# A nanobody against an SRPBCC family protein

The nanobody covered a largely hydrophobic helical stretch of an SRPBCC family protein from Bacteroidota, together with a neighbouring strand and loops. All structures and binding outcomes here were computed, so they are plausible estimates rather than measurements.

Target: MENLSSYESRIGKIRSGEEKIFNFVTDMRNFSRFLPGHTVENWEASADKCSFEVSPVGKSRISIVRKDPYNTVKYTGYGLNNTEFNLWVQLKELHANDTRVKLTIKADLNPGLKMLASKYIKDFLDKLVSGMEEFKDWDNTNC

Starting nanobody: DVQLVESGGGLVQPGGSLRLSCAASESIFNSDQLAWYRQGPGEQRELVAVILGSGLTGYADSVKGRFTISRDNAKNMVYLLMSNLRPEDTAVYYCNRDGKPPWGQGTQVTVSS

Computed backbone of the complex, before any changes:
């Protein structure tokens, strides 16, 4: 068993259905809508992948690798010091237009990267959730 | 393949300061993760501080605010400035690249009144 470092966001509450949220987040051109805008530079994206820079972490890349309609999307990426990670977006619709979201990052971090990055990873995930909670245009797939 | 040689240890009183140095036998690149570890008597080796080529640093909670790691790639050197030393900082200190063997002989730091 690998000794993967695992980081989970808080549970977010989104006023939309899981199908709409799923369809929105599976187009990577939409992903920037949730990123903290003042810290993200050099954004580039296509439908299935994106790249950007986030201070102080540096260059990051994310690609969709699995779509499980309509409750789970798996991404793979590279971040801090070219470290590979996986990201999951997990959705659970409790009621019409009332969906819970949790984000998970897993990565094989050596002790140095774990010591250095753990707070930044957790803060990043919670900020993504906050962005998703504030976002209102789930029917709009334009970036 | 890179040999790392630690120096600068010694006997110091509580509250004192030391600066550890680490010389690498080969070039240090920005992609290298450089770190200091320590191992006290009967203890496992523990990570103390880490620095990336970007200058981003991390520290164990037990040393945060007291220790400073730095690197000088042009001189193939890594440093650990230790201040306000405590008896529990007594250990053999090792510098390392990427958290992997080989390990040097280390340098002994002893904090005792």
């Amino acid at each position: 068993m690998e000794n993967l470092s695992s980081y989970e966001s808080r549970i977010g509450k989104i006023r939309s259905g899981e199908e709409k949220i799923f369809n929105f987040v599976t187009d990577m051109r939409n992903f920037s809508r949730f990123l903290p805008g003042h810290t993200v530079e050099n954004w580039e994206a296509s439908a299935d992948k994106c790249s950007f820079e986030v201070s102080p972490v540096g260059k990051s890349r994310i690609s969709i690798v699995r779509k499980d309609p309509y409750n789970t999307v798996k991404y793979t990426g590279y971040g801090l010091n070219n470290t590979e990670f996986n990201l999951w977006v997990q959705l659970k619709e409790l009621h019409a237009n009332d969906t819970r979201v949790k984000l998970t990052i897993k990565a094989d971090l050596n002790p140095g990267l774990k010591m250095l990055a753990s707070k930044y990873i957790k803060d990043f995930l919670d900020k993504l959730v906050s962005g998703m909670e504030e976002f209102k245009d789930w029917d709009n797939t334009n970036c | 393949d890179v040999q790392l040689v630690e120096s600068g240890g010694g006997l110091v009183q509580p509250g004192g300061s030391l600066r550890l140095s680490c010389a690498a036998s080969e070039s240090i690149f920005n992609s290298d993760q450089l770190a200091w570890y320590r191992q006290g008597p009967g203890e496992q080796r523990e990570l103390v501080a880490v620095i990336l080529g970007s200058g981003l640093t991390g520290y164990a909670d037990s040393v945060k605010g007291r220790f400073t790691i730095s690197r000088d790639n042009a001189k193939n050197m890594v440093y650990l400035l230790m201040s306000n030393l405590r008896p529990e900082d007594t250990a053999v200190y090792y510098c390392n690249r990427d958290g992997k063997p080989p390990w040097g002989q280390g340098t002994q730091v002893t904090v005792s009144s």

Numbering is sequential along each chain, not an antibody scheme. At the start, binder framework residue L47 lay against target P111 and M115. In CDR2, V50 met target G112 and L116, L52 met L80, N81, L113 and L116, and L56 met P56 and L116. In CDR1, Q33 hydrogen-bonded to target N110 and rested on G112. All edits were to the binder, each candidate being built on and compared with the running best.

## CDR2 and the target helix

Candidate 1 carried S31Q, L52F, G58Y and D98Y, and ranked far worse than the start. It could not be placed reliably on the target. The new rings at 52 and 58 may have crowded the helix around target L116, but no edit was isolated.

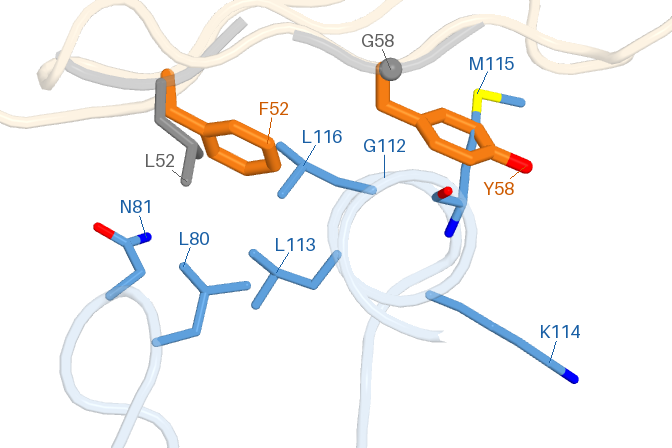
L52F and G58Y laid onto the earlier pose near target L80, M115 and L116, with old side chains gray, new ones orange and target residues blue. Dashes in these pictures mark polar contacts in a single prediction; the text goes by what most predictions agree on, which may be fewer bonds.

With L52F, L56K, G58F and Y59F, candidate 2 scored far below the start. Its pose was also uncertain. Besides adding bulk at 52 and 58, it put a charge where leucine had covered the nonpolar target residues P56 and L116.

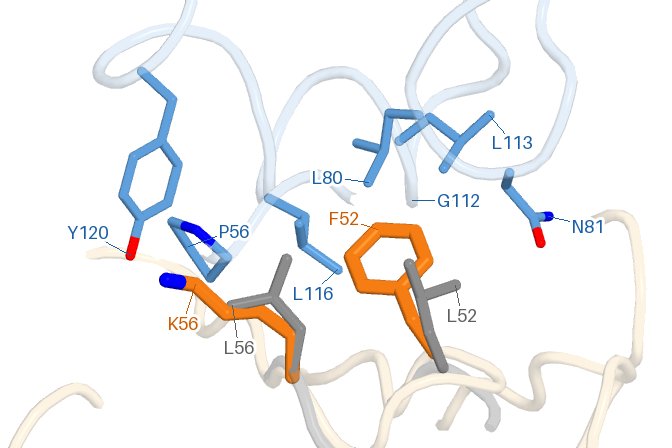
L52F and L56K laid onto the earlier pose near target P56, L80 and L116.

Candidate 3 combined V50F and Y59R, and predicted affinity fell sharply. No dependable pose emerged. V50 had sat against target G112 and L116, perhaps leaving no room for a ring, while Y59 had only grazed M115.

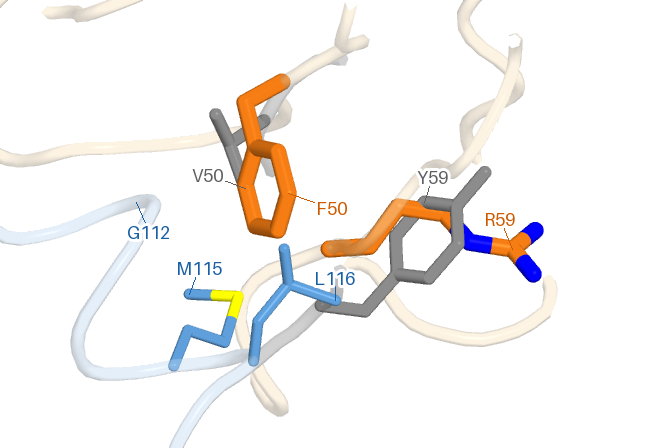
V50F and Y59R beside target G112, M115 and L116.

## CDR1 and the start of the helix

Candidate 4, Q33T with T57F, ranked better and became the running best. Threonine gave up glutamine's hydrogen bond to target N110 but fitted against N110 and G112, and the binder's S31 backbone gained a bond to target N81. The shorter side chain may have let CDR1 settle closer. F57, like the threonine before it, only brushed target L116.

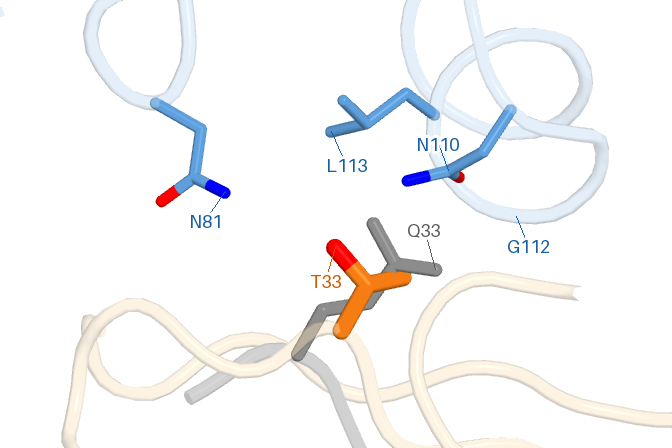
Q33T beside target N81, N110 and G112.

S31E and T33L, in candidate 5, weakened the modelled interaction. Position 31 lost its backbone bond to target N81, a possible cause. L33 traded target N110 for L113 while keeping G112, and binder L52 came away from L113.

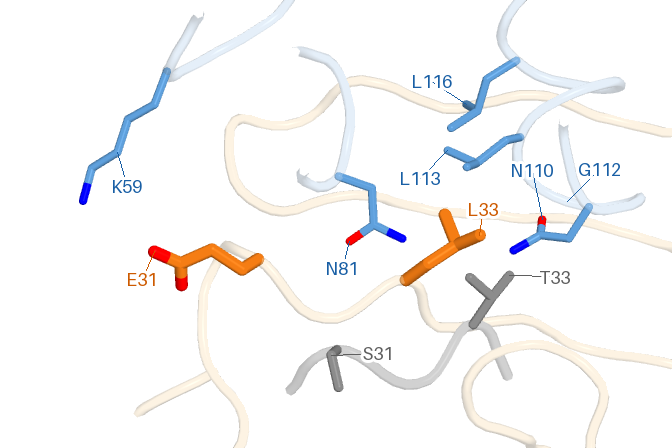
T33L and S31E near target N81, G112 and L113.

Candidate 6 introduced S31V and T33V and scored below the running best. V33 touched target L113 instead of N110 and G112, and V31 made no lasting contact. Binder D32 now leaned on target N81, apparently a poor substitute for the lost backbone bond.

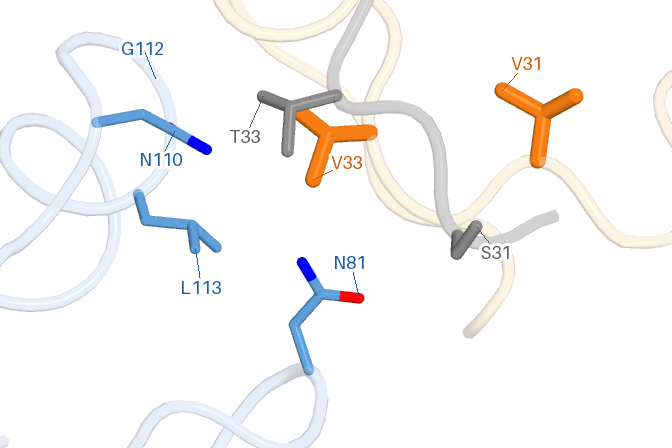
T33V and S31V near target N81, N110 and L113.

Candidate 7 brought F29S, T33L, G58A and G99N, and predicted affinity rose, making it the running best. A58 set its methyl against target M115 and L116, which glycine had hardly reached. N99, in CDR3, gained contact with target N110 and P111, L33 moved from N110 to L113 while keeping G112, and position 29 stayed off the interface.

Binder L52 again left target L113, but new backbone hydrogen bonds ran from G55 to target Y120 and from F57 to K119 and Y120. T33L had also appeared in the weaker candidate 5, so its own contribution was unclear.

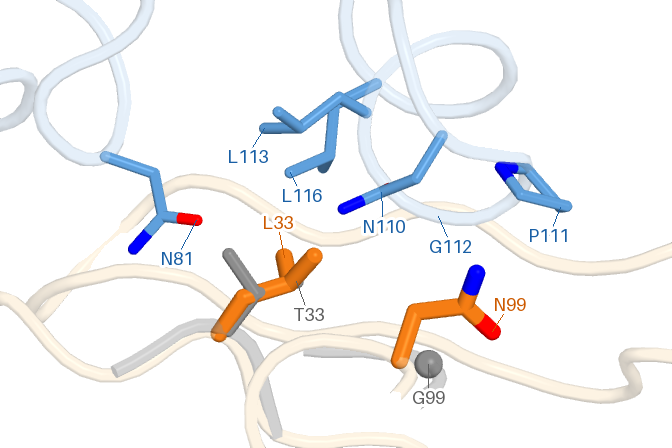
T33L and G99N near target N110, P111 and L113, with the old binder laid onto the new pose.

## CDR2 and the target's P56 loop

Candidate 8 paired L34N with L52A and ranked worse. Alanine gave up leucine's contacts with target L80 and N81 and scarcely reached L116. The backbone bonds from binder G55 and F57 also disappeared. Position 34 had no stable target contact either way, but it usually points into a nanobody's core, where asparagine could unsettle the loops.

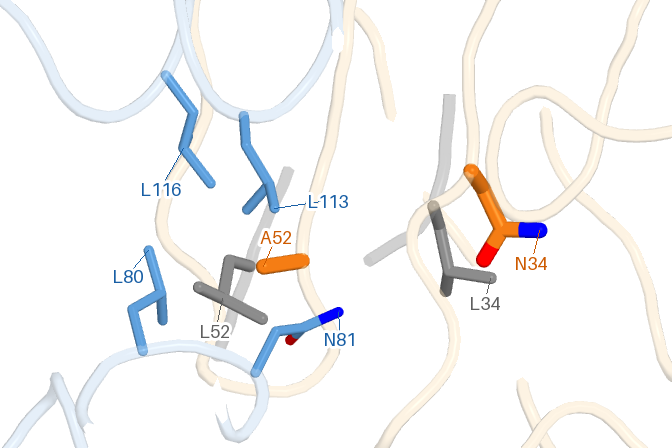
L52A and L34N, with target L80, N81 and L116.

In candidate 9, L52A and G55D strengthened the modelled interaction, and both were carried forward. A52 kept only target L80, and D55 lost the backbone bond to Y120. In exchange, binder S54 settled on target P56 with a backbone-to-backbone hydrogen bond, and binder L56 reached L80. Alanine was therefore acceptable at 52, and its partner edit apparently decided how CDR2 lay.

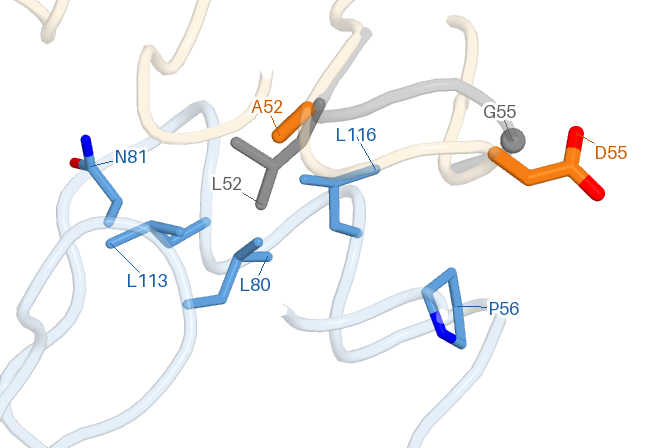
L52A and G55D near target P56, L80 and L116.

Candidate 10, with S31P and S54G, scored below the new running best. P31 preserved the backbone bond to target N81, but G54 let go of P56, possibly because glycine loosened the loop. A backbone bond from binder D55 to target Y120 did not make up the difference.

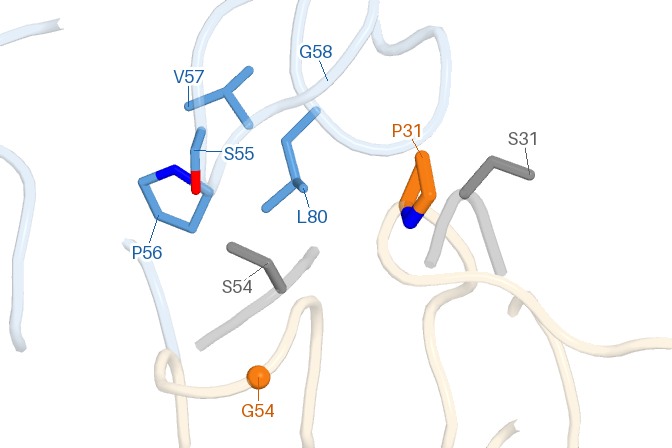
S31P and S54G, with target S55, P56 and L80.

## The centre of the interface and its rim

For candidate 11, L33F with Y59D, predicted affinity fell steeply. No trustworthy pose was found. L33 had fitted against target G112 and L113, where phenylalanine may have been too large, and Y59D put a charge near the nonpolar M115.

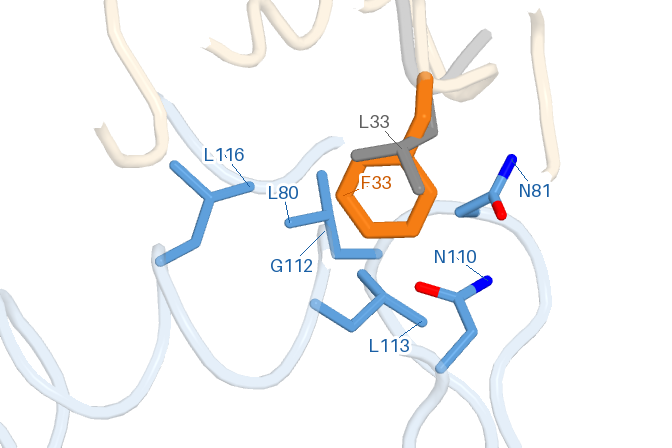
L33F laid onto the earlier pose near target G112 and L113.

D32N and V50I made the modelled interaction of candidate 12 much weaker. I50 kept target G112 and L116 but lost M115, and position 32 lost its faint contact with N81. Binder L33 left G112, and the bonds from S31 to target N81 and S54 to P56 broke. Even one extra carbon at this central position may have shifted both loops.

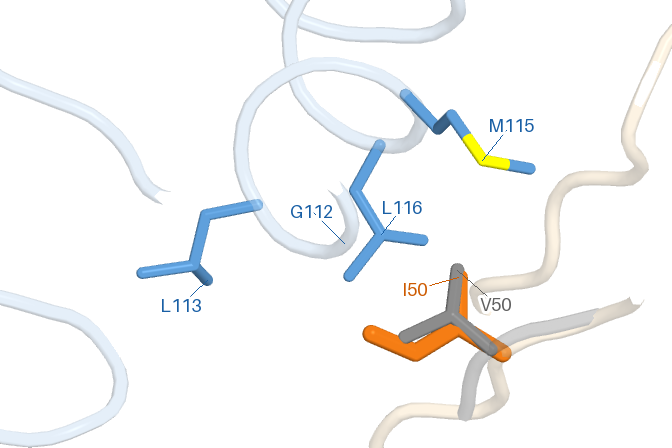
V50I beside target G112, M115 and L116.

Candidate 13 carried S31G and N99E and ranked about level, leaving the running best unchanged. G31 kept the bond to target N81, which needed only backbone. E99 stayed on target N110, adding contact with P111 and a hydrogen bond to the G112 backbone. Carboxylates suit the start of a helix, but the cost of shedding water may have cancelled the gain.

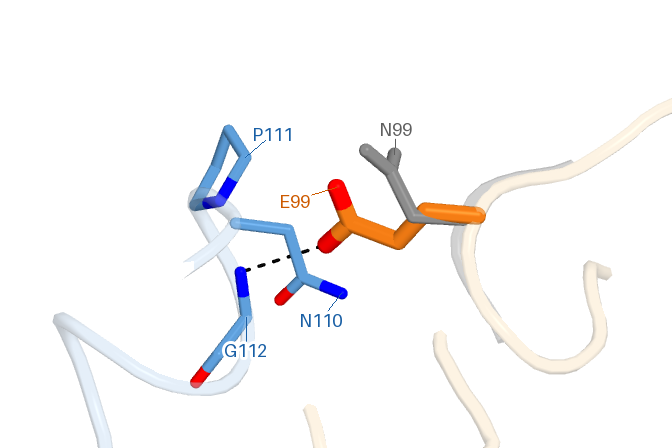
N99E beside target N110, P111 and G112.

Candidate 14, D32S with L33F, ranked far worse. F33 kept target G112 and L113 and extended to N81, while S32 drifted out of contact. Binder S31 lost its bond to N81 and S54 left target P56, although D55 bonded to Y120. The ring may have gained contact at its neighbours' expense.

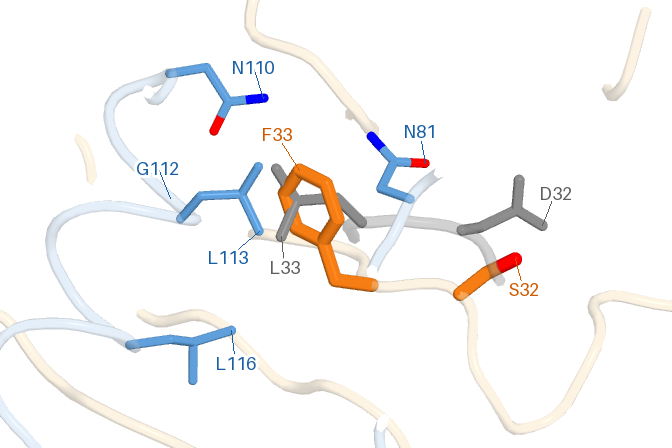
L33F and D32S near target N81, G112 and L113.

## The CDR2 tip between target P56 and Y120

With S54N and L56I, candidate 15 scored far below the running best. N54 lost both the packing and the backbone bond at target P56. I56 still met P56 and Y120 but no longer L80, suggesting that side-chain shape mattered as well as hydrophobicity.

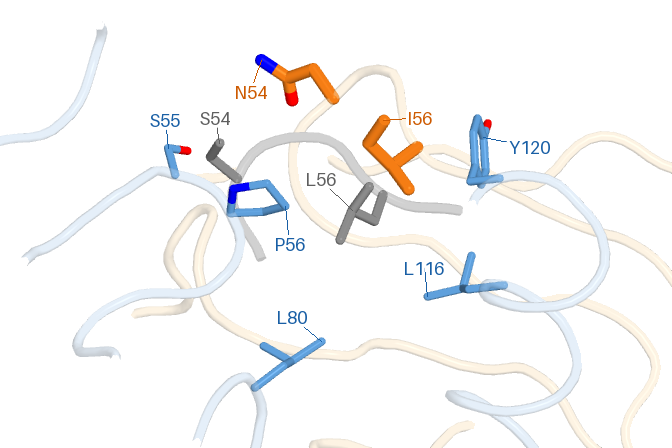
L56I and S54N near target P56, L80 and Y120.

Candidate 16 introduced D32L and F57L, and predicted affinity fell. L57 kept the backbone bonds to target K119 and Y120, and position 32 still only skimmed N81. Binder S31 switched to bonding the N81 backbone, L33 gained a backbone bond to N81, and D98 bonded to target N110 as N99 left it. These contacts did not explain the decline.

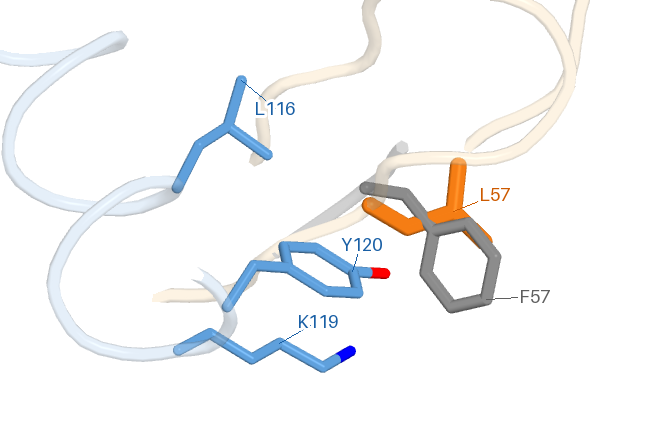
F57L beside target L116, K119 and Y120.

After L56A and F57E, in candidate 17, the modelled interaction was far weaker. Alanine no longer spanned target P56, L80 and Y120, and E57 lost the backbone bonds to K119 and Y120, leaving both residues just grazing L116. Binder S54 also left P56, as though the loop had lost its hydrophobic anchor.

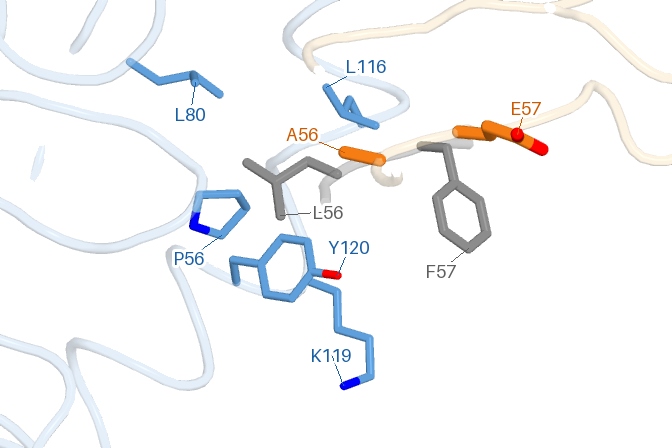
L56A and F57E near target P56, L80, K119 and Y120.

Candidate 18 combined S31N and S54E and scored about the same as the running best, which stayed in place. Both positions kept their backbone bonds. N31 added packing and a hydrogen bond at target N81, and E54 bonded to S55, but binder L56 lost target L80. The polar gains may have merely offset that loss.

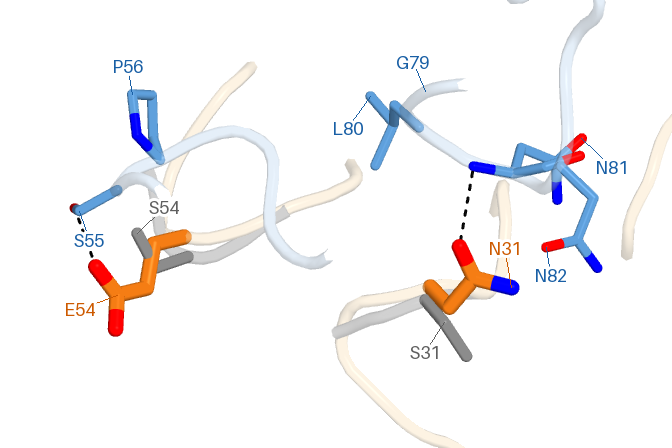
S31N and S54E near target S55, P56 and N81.

## The whole interface

Candidate 9 was the best overall and ranked far better than the start, with a confidently predicted interface. It carried F29S, Q33L, L52A, G55D, T57F, G58A and G99N.

Final nanobody: DVQLVESGGGLVQPGGSLRLSCAASESISNSDLLAWYRQGPGEQRELVAVIAGSDLFAYADSVKGRFTISRDNAKNMVYLLMSNLRPEDTAVYYCNRDNKPPWGQGTQVTVSS

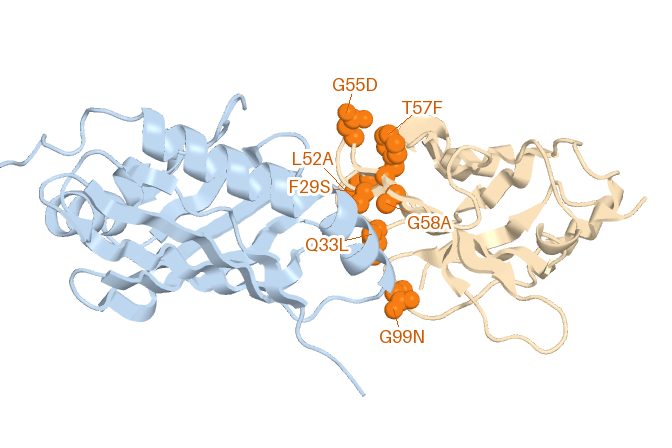
The final complex, with the target pale blue, the binder pale orange and side chains that differ from the start as orange spheres.

The predictions favored compact aliphatic side chains over the target helix from P111 to L116: binder L33, L47, V50 and A58. Beside these, they favored A52 against target L80 and a leucine at 56 bridging target P56, L80 and Y120.

Around that patch, they favored backbone hydrogen bonds from binder 31 to target N81, 54 to P56, and 57 to K119 and Y120. Serine, glycine or asparagine served at 31, serine or glutamate at 54, and phenylalanine at 57. Polar CDR3 residues completed the rim, with D98 bonded to target N81 and N99 against N110. Further polar contacts brought no clear predicted gain.

Changes to avoid were aromatics at 33, 50, 52 or 58, isoleucine at 50, glycine or asparagine at 54, and replacement of binder D32, L34, L56 or Y59. Each was tried only alongside other edits, so these cautions remained inferences.